Side-chain changes in a minibinder against DinB

The target is the damage-inducible protein DinB from Rhodobacterales: MSVAYFRSLARNNAWANATLFETVCAMPKGVYHREFPSFFGTLARTLNHIYEVDLYYIDALLGGGKGRAIFRREDIDEPLALAGAQRETDAALIAACDGLADADLPRSVTVERPDGPSQERTDHLLLHLFQHQIHHRGQVHALLSQAGVTPPQLDEFFLVWDRAETAKPYWKDGTE

The starting design is a minibinder of 79 residues: SFNEEEKKEFREKLDKALDMLDPEFAFLKKLALKQADQDLEDDDFSEEDKKKFLESLREAAKGSKQEDIVEEIIEIVNQ

Predicted complex (target, then binder):
């Protein structure tokens, strides 16, 4: 597996979150905290869950030492504030992926778990993180529909024929 | 609560002040104006709502190299 795929996945992730927050920040007042039948109940809790799990795994990837203390944070209750926080974390993930060599992919990362530390391959941790993002963005998409807010298309990134105009800057050099 | 003229004044001040952001933070201006437009649709938009909006803008810039510029933007908007 080449680091090139992780670099493009990190950019796709940043684009998808930026696209999603354009809709979230433009929503009618109060929708962010409205309760719906869903796993997390609100857009706010679902989006904060995405963000805090990003913090947790990026911290582990970079050896930051915060570990499970990240889960004691307070949720960010304003969409604009969370959009800024998420954007910064997405940029950090891009930088982390850009700094990888192929030899780094099988290397062990220590992840603090409730029952003690575990070891995960760098590539498996990254794949899990991107999978986690996509999974929960799907929940946000469904919540937007329940709220009567048209969800944005979040799959218009990799294929040339339907690539969104907003995705094009993330493909700056056009590399494979 | 803000009347329509006060809302327009706030919106115009905010728009102009946000031009102080570096071009790489154009996303922050875009999102801030979208959020402000939604907040200003509330007939009961108040000074407390303005303060809450500006605090969320401060929080969005927290830890970034634009943090100091956002504080200047907030001061301008509060004049």
């Amino acid at each position: 597996m080449s680091v090139a795929y992780f670099r493009s996945l990190a950019r796709n992730n940043a684009w998808a979150n930026a696209t999603l927050f354009e809709t979230v920040c433009a929503m009618p007042k109060g929708v962010y905290h409205r309760e719906f039948p869903s796993f997390f109940g609100t857009l706010a809790r679902t989006l904060n869950h995405i963000y805090e799990v990003d913090l947790y795994y990026i911290d582990a990837l970079l050896g930051g030492g915060k570990g499970r203390a990240i889960f004691r944070r307070e949720d960010i209750d304003e969409p604009l504030a969370l959009a800024g926080a998420q954007r910064e974390t997405d940029a950090a993930l891009i930088a982390a992926c850009d700094g990888l060599a192929d030899a780094d992919l099988p290397r062990s990362v220590t992840v603090e778990r409730p029952d003690g530390p575990s070891q995960e391959r760098t590539d498996h941790l990254l794949l899990h993180l991107f999978q986690h993002q996509i999974h929960h963005r799907g929940q946000v998409h469904a919540l937007l529909s329940q709220a009567g807010v048209t969800p944005p298309q979040l799959d218009e990134f990799f294929l040339v024929w339907d690539r969104a105009e907003t995705a094009k800057p993330y493909w700056k050099d056009g590399t494979e | 609560s803000f009347n329509e003229e006060e809302k327009k004044e706030f919106r115009e001040k905010l728009d102009k002040a946000l031009d102080m952001l570096d071009p790489e933070f154009a996303f922050l201006k875009k999102l801030a104006l979208k959020q402000a437009d939604q907040d200003l649709e509330d007939d009961d938009f108040s000074e407390e709502d303005k303060k809450k909006f500006l605090e969320s803008l401060r929080e969005a810039a927290k830890g970034s190299k634009q943090e100091d510029i956002v504080e200047e933007i907030i001061e301008i908007v509060n004049q």

The site on DinB spans two helices and their adjoining loops. One helix presents Ala18, Phe21, Glu22, Cys25 and Ala26, and runs into a loop holding Met27, Pro28 and Lys29. The other follows Glu78 and presents Leu80, Arg87 and Glu88. The binder lays its second helix across both, while its third helix meets the target near Glu78 and Leu80.

All structures and outcomes here are computed predictions, untested by experiment. Each variant changes the binder and is compared with the baseline, the best design up to that point.

1. Problem: What does p.Leu31Tyr, in the second helix, do to binding? Solution: It is predicted to impair binding greatly, so the starting design remains the baseline. Leu31 rests against target Glu22 and Cys25, whereas the tyrosine variant cannot be placed reliably on the target. A rigid ring tipped with a hydroxyl probably does not fit the space that leucine fills.

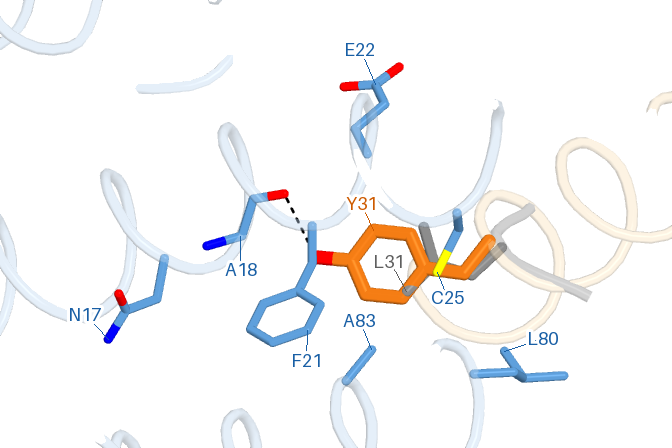
Close-up of p.Leu31Tyr, with the old side chain gray, the new one orange and target residues, including Phe21, Glu22 and Cys25, blue. In every panel, a dashed line is a polar contact in that particular model; the description keeps to bonds found in a majority of the models.

2. Problem: How does p.Asp15Glu, in the first helix, fare? Solution: This change is predicted to improve binding and enters the baseline. Neither residue makes a lasting contact with the target, so the contacts do not explain the gain. Glutamate generally suits a helix better than aspartate does, and may steady the binder's own fold.

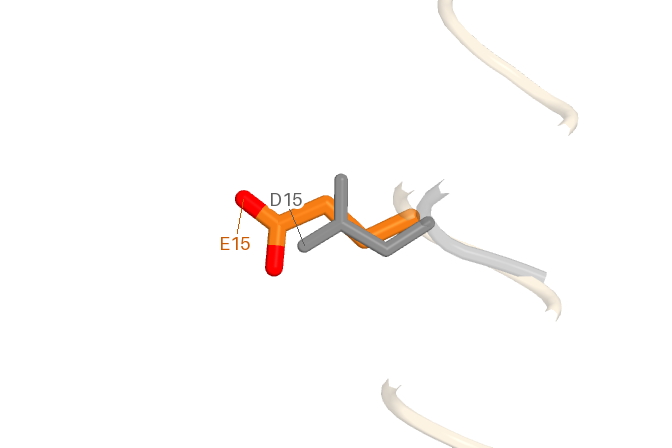
The change p.Asp15Glu, with no target residue near enough to be drawn.

3. Problem: What follows from p.Gln35Asn, in the second helix? Solution: Predicted binding is severely impaired, and Gln35 stays. In the baseline it lies against target Leu80 and hydrogen-bonds to that residue's backbone, while its own backbone bonds to that of target Cys25. With asparagine, no dependable binding arrangement emerges. The amide sits one carbon closer to the main chain and probably falls short of its partner.

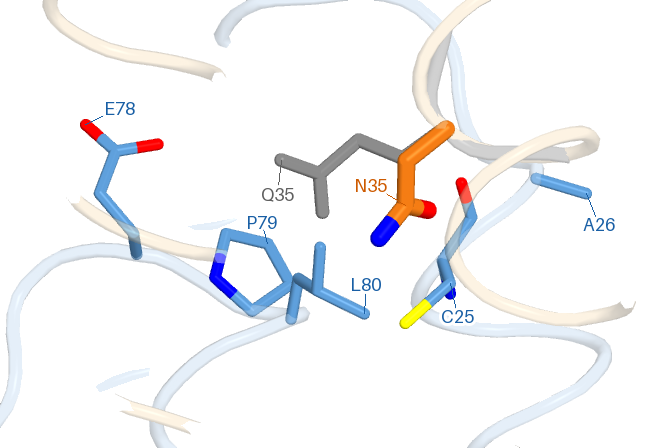
The p.Gln35Asn variant overlaid on the baseline pose, near target Cys25 and Leu80.

4. Problem: Further along that helix, what is the effect of p.Gln38Lys? Solution: It is predicted to impair binding and is dropped. Lysine touches target Ala26, Met27 and Pro28 just as glutamine does, but binder Lys34 loses its contact with target Ala26. A new positive charge near binder Lys34 and target Lys29 may be unfavorable even where the side chain fits.

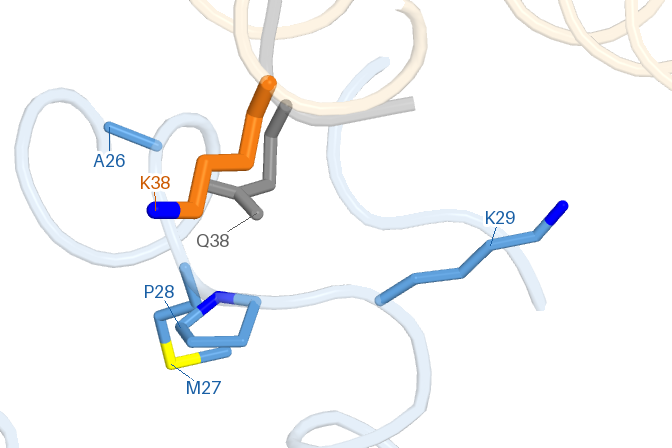
The change p.Gln38Lys beside target Ala26, Met27, Pro28 and Lys29.

5. Problem: What happens with p.Gly63Ser, in the loop after the third helix? Solution: Predicted binding is about the same, and the baseline keeps glycine. Gly63 only grazes target Glu88, while serine leans against it and forms a hydrogen bond. Such a bond may simply replace one to water, which would leave little net benefit.

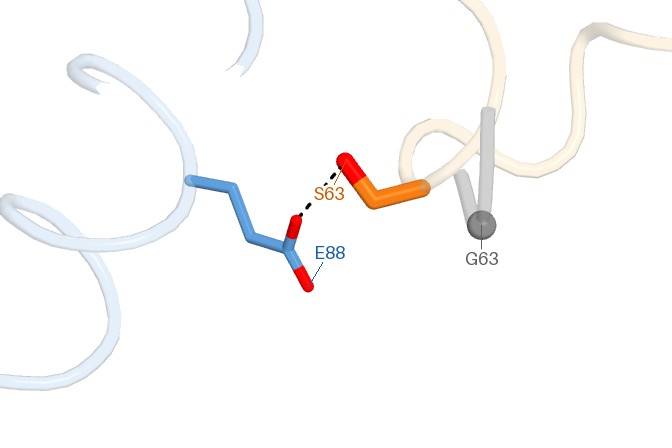
The change p.Gly63Ser next to target Glu88.

6. Problem: How does binding respond to p.Asp39Thr, late in the second helix? Solution: The prediction is essentially unchanged, and the variant is set aside. Aspartate makes only glancing contact with target Lys29, and threonine has no consistent partner. The opposite charges of that original pair apparently contribute little.

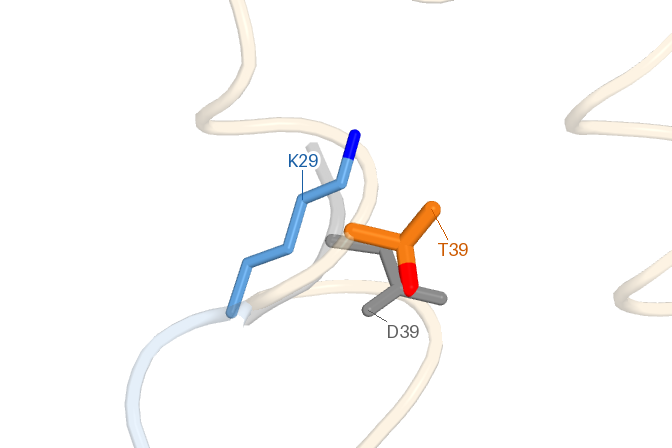
The change p.Asp39Thr, shown with target Lys29.

7. Problem: What comes of p.Gln38Asn, in the second helix? Solution: The change is predicted to impair binding, so Gln38 remains. Asparagine gains a hydrogen bond to the backbone of target Met27 and still meets Pro28, but gives up glutamine's packing against target Ala26 and Met27. Together with the lysine result, this suggests that the position favors a side chain that is both long and neutral.

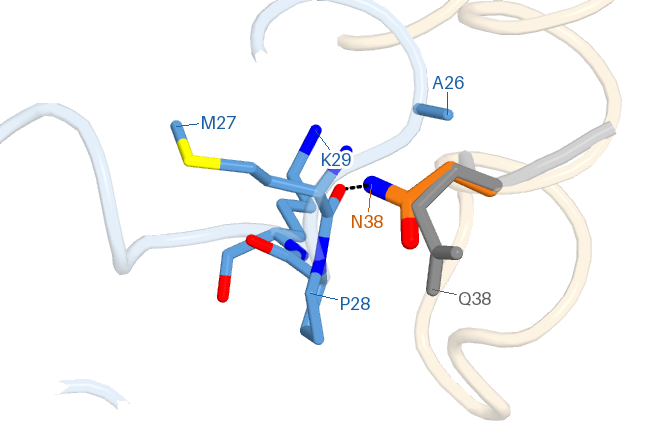
The change p.Gln38Asn alongside target Ala26, Met27, Pro28 and Lys29.

8. Problem: How does p.Asp39Asn, one residue further on, compare with the baseline? Solution: It is predicted to improve binding and is carried forward. Asparagine, like aspartate, only brushes target Lys29, but elsewhere binder Lys52 now settles against target Glu78 in a salt bridge. The benefit may therefore be indirect. Losing the negative charge is unlikely to be the whole reason, because threonine also removes it and brings no gain.

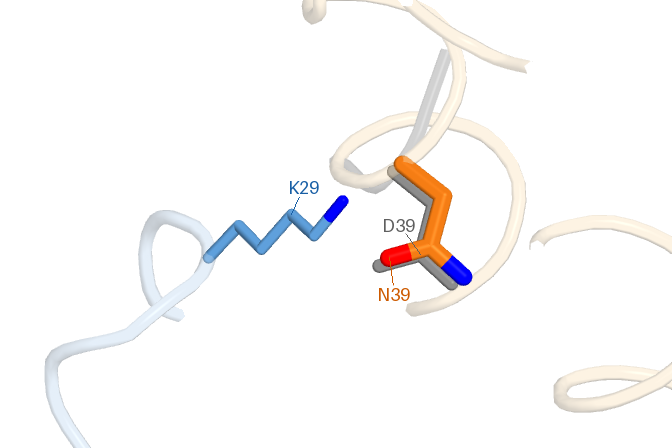
The change p.Asp39Asn near target Lys29.

9. Problem: In the third helix, what does p.Leu57Gln do? Solution: It is predicted to impair binding sharply and is rejected. Leu57 sits against target Leu80, as do binder Ala32, Phe53 and Ala60 in the starting design. With glutamine, the binder's placement becomes uncertain. A polar amide in this hydrophobic cluster would probably shed water without finding hydrogen bonds in return.

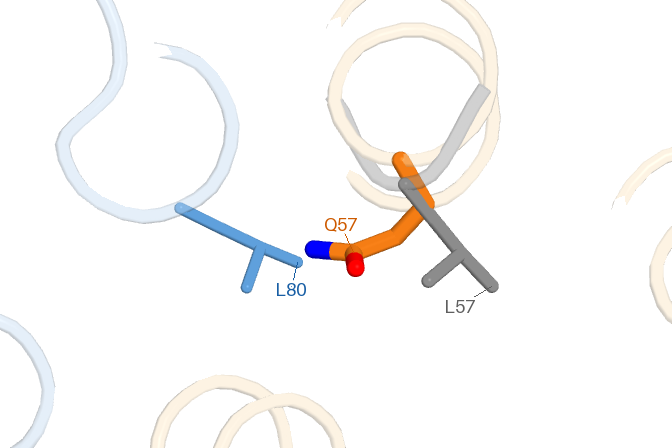
The p.Leu57Gln variant superimposed on the baseline pose, with target Leu80.

10. Problem: What is the result of p.Ala60Leu, a turn further along? Solution: Modelled binding is heavily impaired, and alanine is retained. The methyl group of Ala60 touches target Leu80, while the leucine variant yields no trustworthy complex. Both side chains are hydrophobic, so size is the likely difficulty: leucine may hold the third helix away from the target.

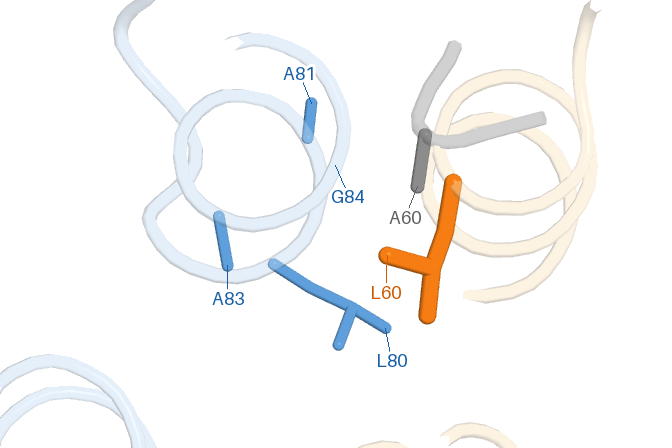
The change p.Ala60Leu facing target Leu80, Ala81, Ala83 and Gly84.

11. Problem: What happens when p.Glu24Asp, in the loop before the second helix, is combined with p.Phe27Leu, within that helix? Solution: The pair is predicted to improve binding, and both changes join the baseline. Glu24 has no regular partner, whereas Asp24 makes a backbone hydrogen bond with target Arg87. Position 27 shifts its packing from target Arg87 to Ala18. Binder Phe25, Leu31 and Ser64 gain contacts with target Arg87, Phe21 and Glu88, respectively, while binder Lys52 loses its packing against target Glu78 but keeps the salt bridge. This end of the interface seems to reseat itself, though neither change can be credited alone.

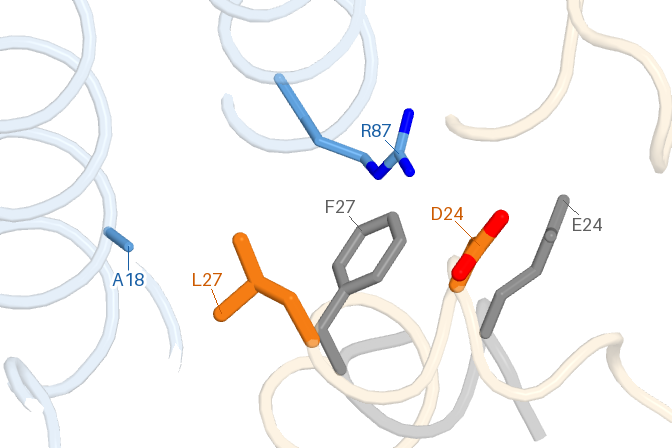
The changes p.Glu24Asp and p.Phe27Leu, with target Ala18 and Arg87.

12. Problem: How does the second helix take p.Gln35Leu? Solution: A large impairment of binding is predicted, and the baseline stands. Gln35 now nestles against target Cys25 and Leu80 and still hydrogen-bonds to the Leu80 backbone. The leucine variant finds no convincing position on the target. Its side chain cannot form that bond, and hydrophobic bulk appears to be no substitute.

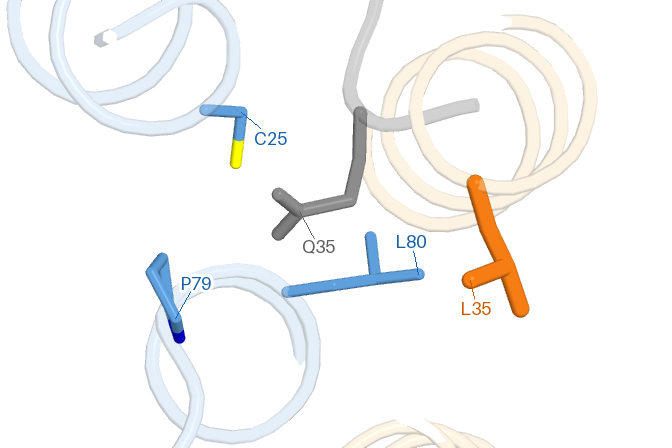
The p.Gln35Leu variant laid over the baseline pose, beside target Cys25, Pro79 and Leu80.

13. Problem: At the neighboring position, what does p.Lys34Met bring? Solution: Computed binding stays roughly level, so lysine is kept. Both side chains lie against target Glu22. Since methionine is long and flexible but uncharged, this contact probably depends more on lysine's hydrocarbon stem than on its charged tip.

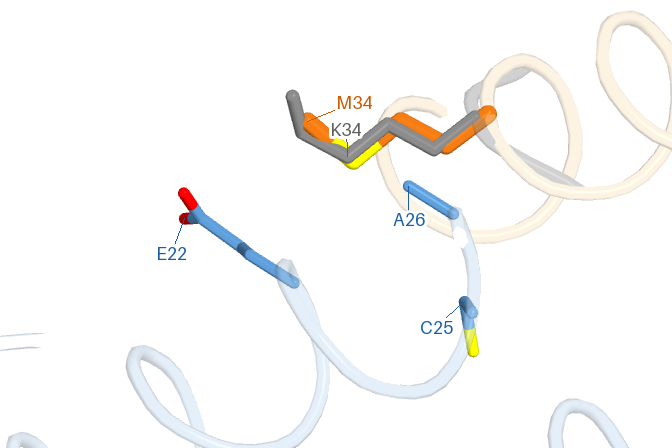
The change p.Lys34Met near target Glu22, Cys25 and Ala26.

14. Problem: What should we expect from p.Leu31Val, in the second helix? Solution: It is predicted to impair binding severely and is discarded. Leu31 now fits against target Phe21, Glu22 and Cys25, but with valine the modelled complex is unreliable. Valine is shorter, branches next to the backbone and is less at home in a helix. Given the tyrosine result, the position seems to need leucine's particular size and shape.

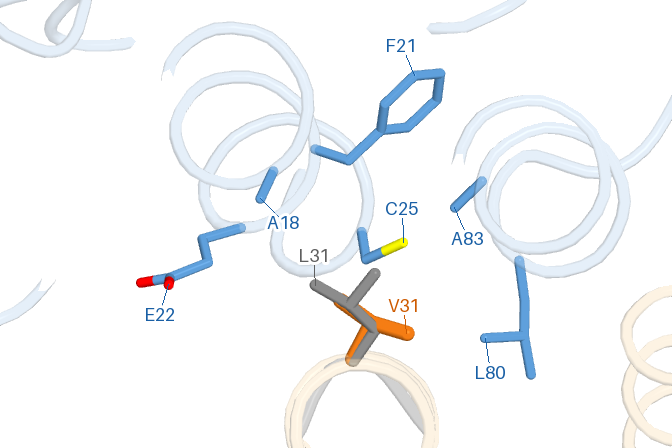
The change p.Leu31Val among target Ala18, Phe21, Glu22, Cys25 and Leu80.

15. Problem: How does p.Phe25Met, in the loop before the second helix, perform? Solution: Predicted binding is impaired, and Phe25 stays. Its ring lies against target Arg87, which methionine scarcely reaches. Binder Ser64 also loses contact with target Glu88, although binder Glu59 gains one with target Ala81. A flat aromatic face probably supports arginine better than a thin, flexible chain can.

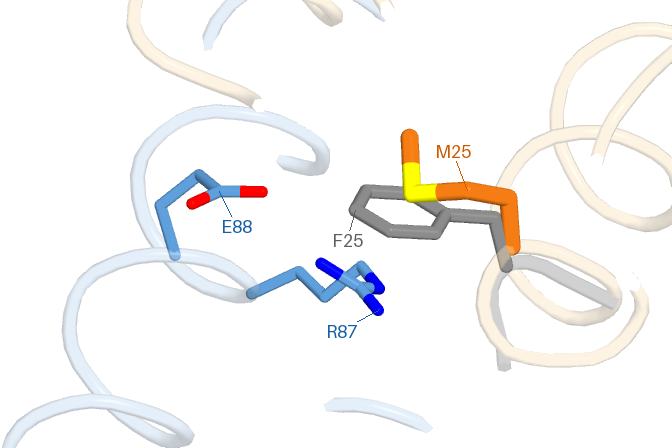
The change p.Phe25Met beside target Arg87 and Glu88.

16. Problem: What does p.Gln35Glu, in the second helix, mean for binding? Solution: This change is predicted to impair binding and is not adopted. Glutamate keeps the packing against target Leu80 and a hydrogen bond to its backbone, but loses the packing against target Cys25 and brings a negative charge close to target Glu78. Its glutamine-like shape may explain why the setback is milder than with asparagine or leucine, while repulsion probably contributes to the loss.

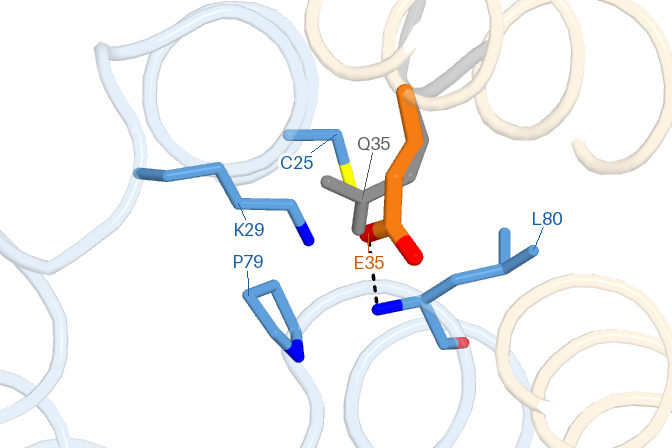
The change p.Gln35Glu with target Cys25, Lys29, Pro79 and Leu80.

The best design carries p.Asp15Glu, p.Glu24Asp, p.Phe27Leu and p.Asp39Asn, and is predicted to bind far better than the start, with a confidently modelled interface. Its sequence is: SFNEEEKKEFREKLEKALDMLDPDFALLKKLALKQADQNLEDDDFSEEDKKKFLESLREAAKGSKQEDIVEEIIEIVNQ

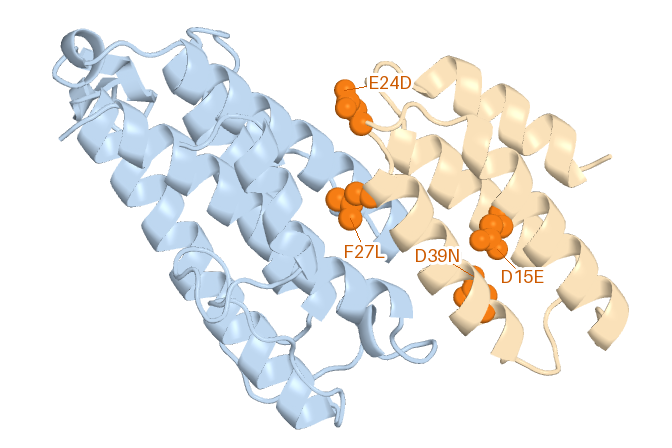
The whole final complex, with the target pale blue, the binder pale orange and the side chains that differ from the start as orange spheres.

What, then, does DinB want from a binder? The predictions favor a close hydrophobic fit around target Leu80, supplied by binder Ala32, Phe53, Leu57 and Ala60, with position 57 nonpolar and position 60 small. On the binder's second helix they favor leucine at 31 against target Phe21, Glu22 and Cys25, and the long, neutral amide of glutamine at both 35 and 38. Toward the edges they favor an aromatic ring at binder position 25 against target Arg87, and binder Asp24 and Leu27 as a pair. Binder Glu15 and Asn39 are also preferred, perhaps indirectly. Binder Lys30, Asp42 and Lys52 form salt bridges with target Glu22, Lys29 and Glu78, though no variant tests their worth.

The predictions argue against resizing Leu31, enlarging Ala60, making Leu57 polar, shortening or charging Gln35 or Gln38, and replacing the amide of Gln35 with hydrocarbon. Binder positions 34 and 63 tolerate the changes tried, without any predicted gain.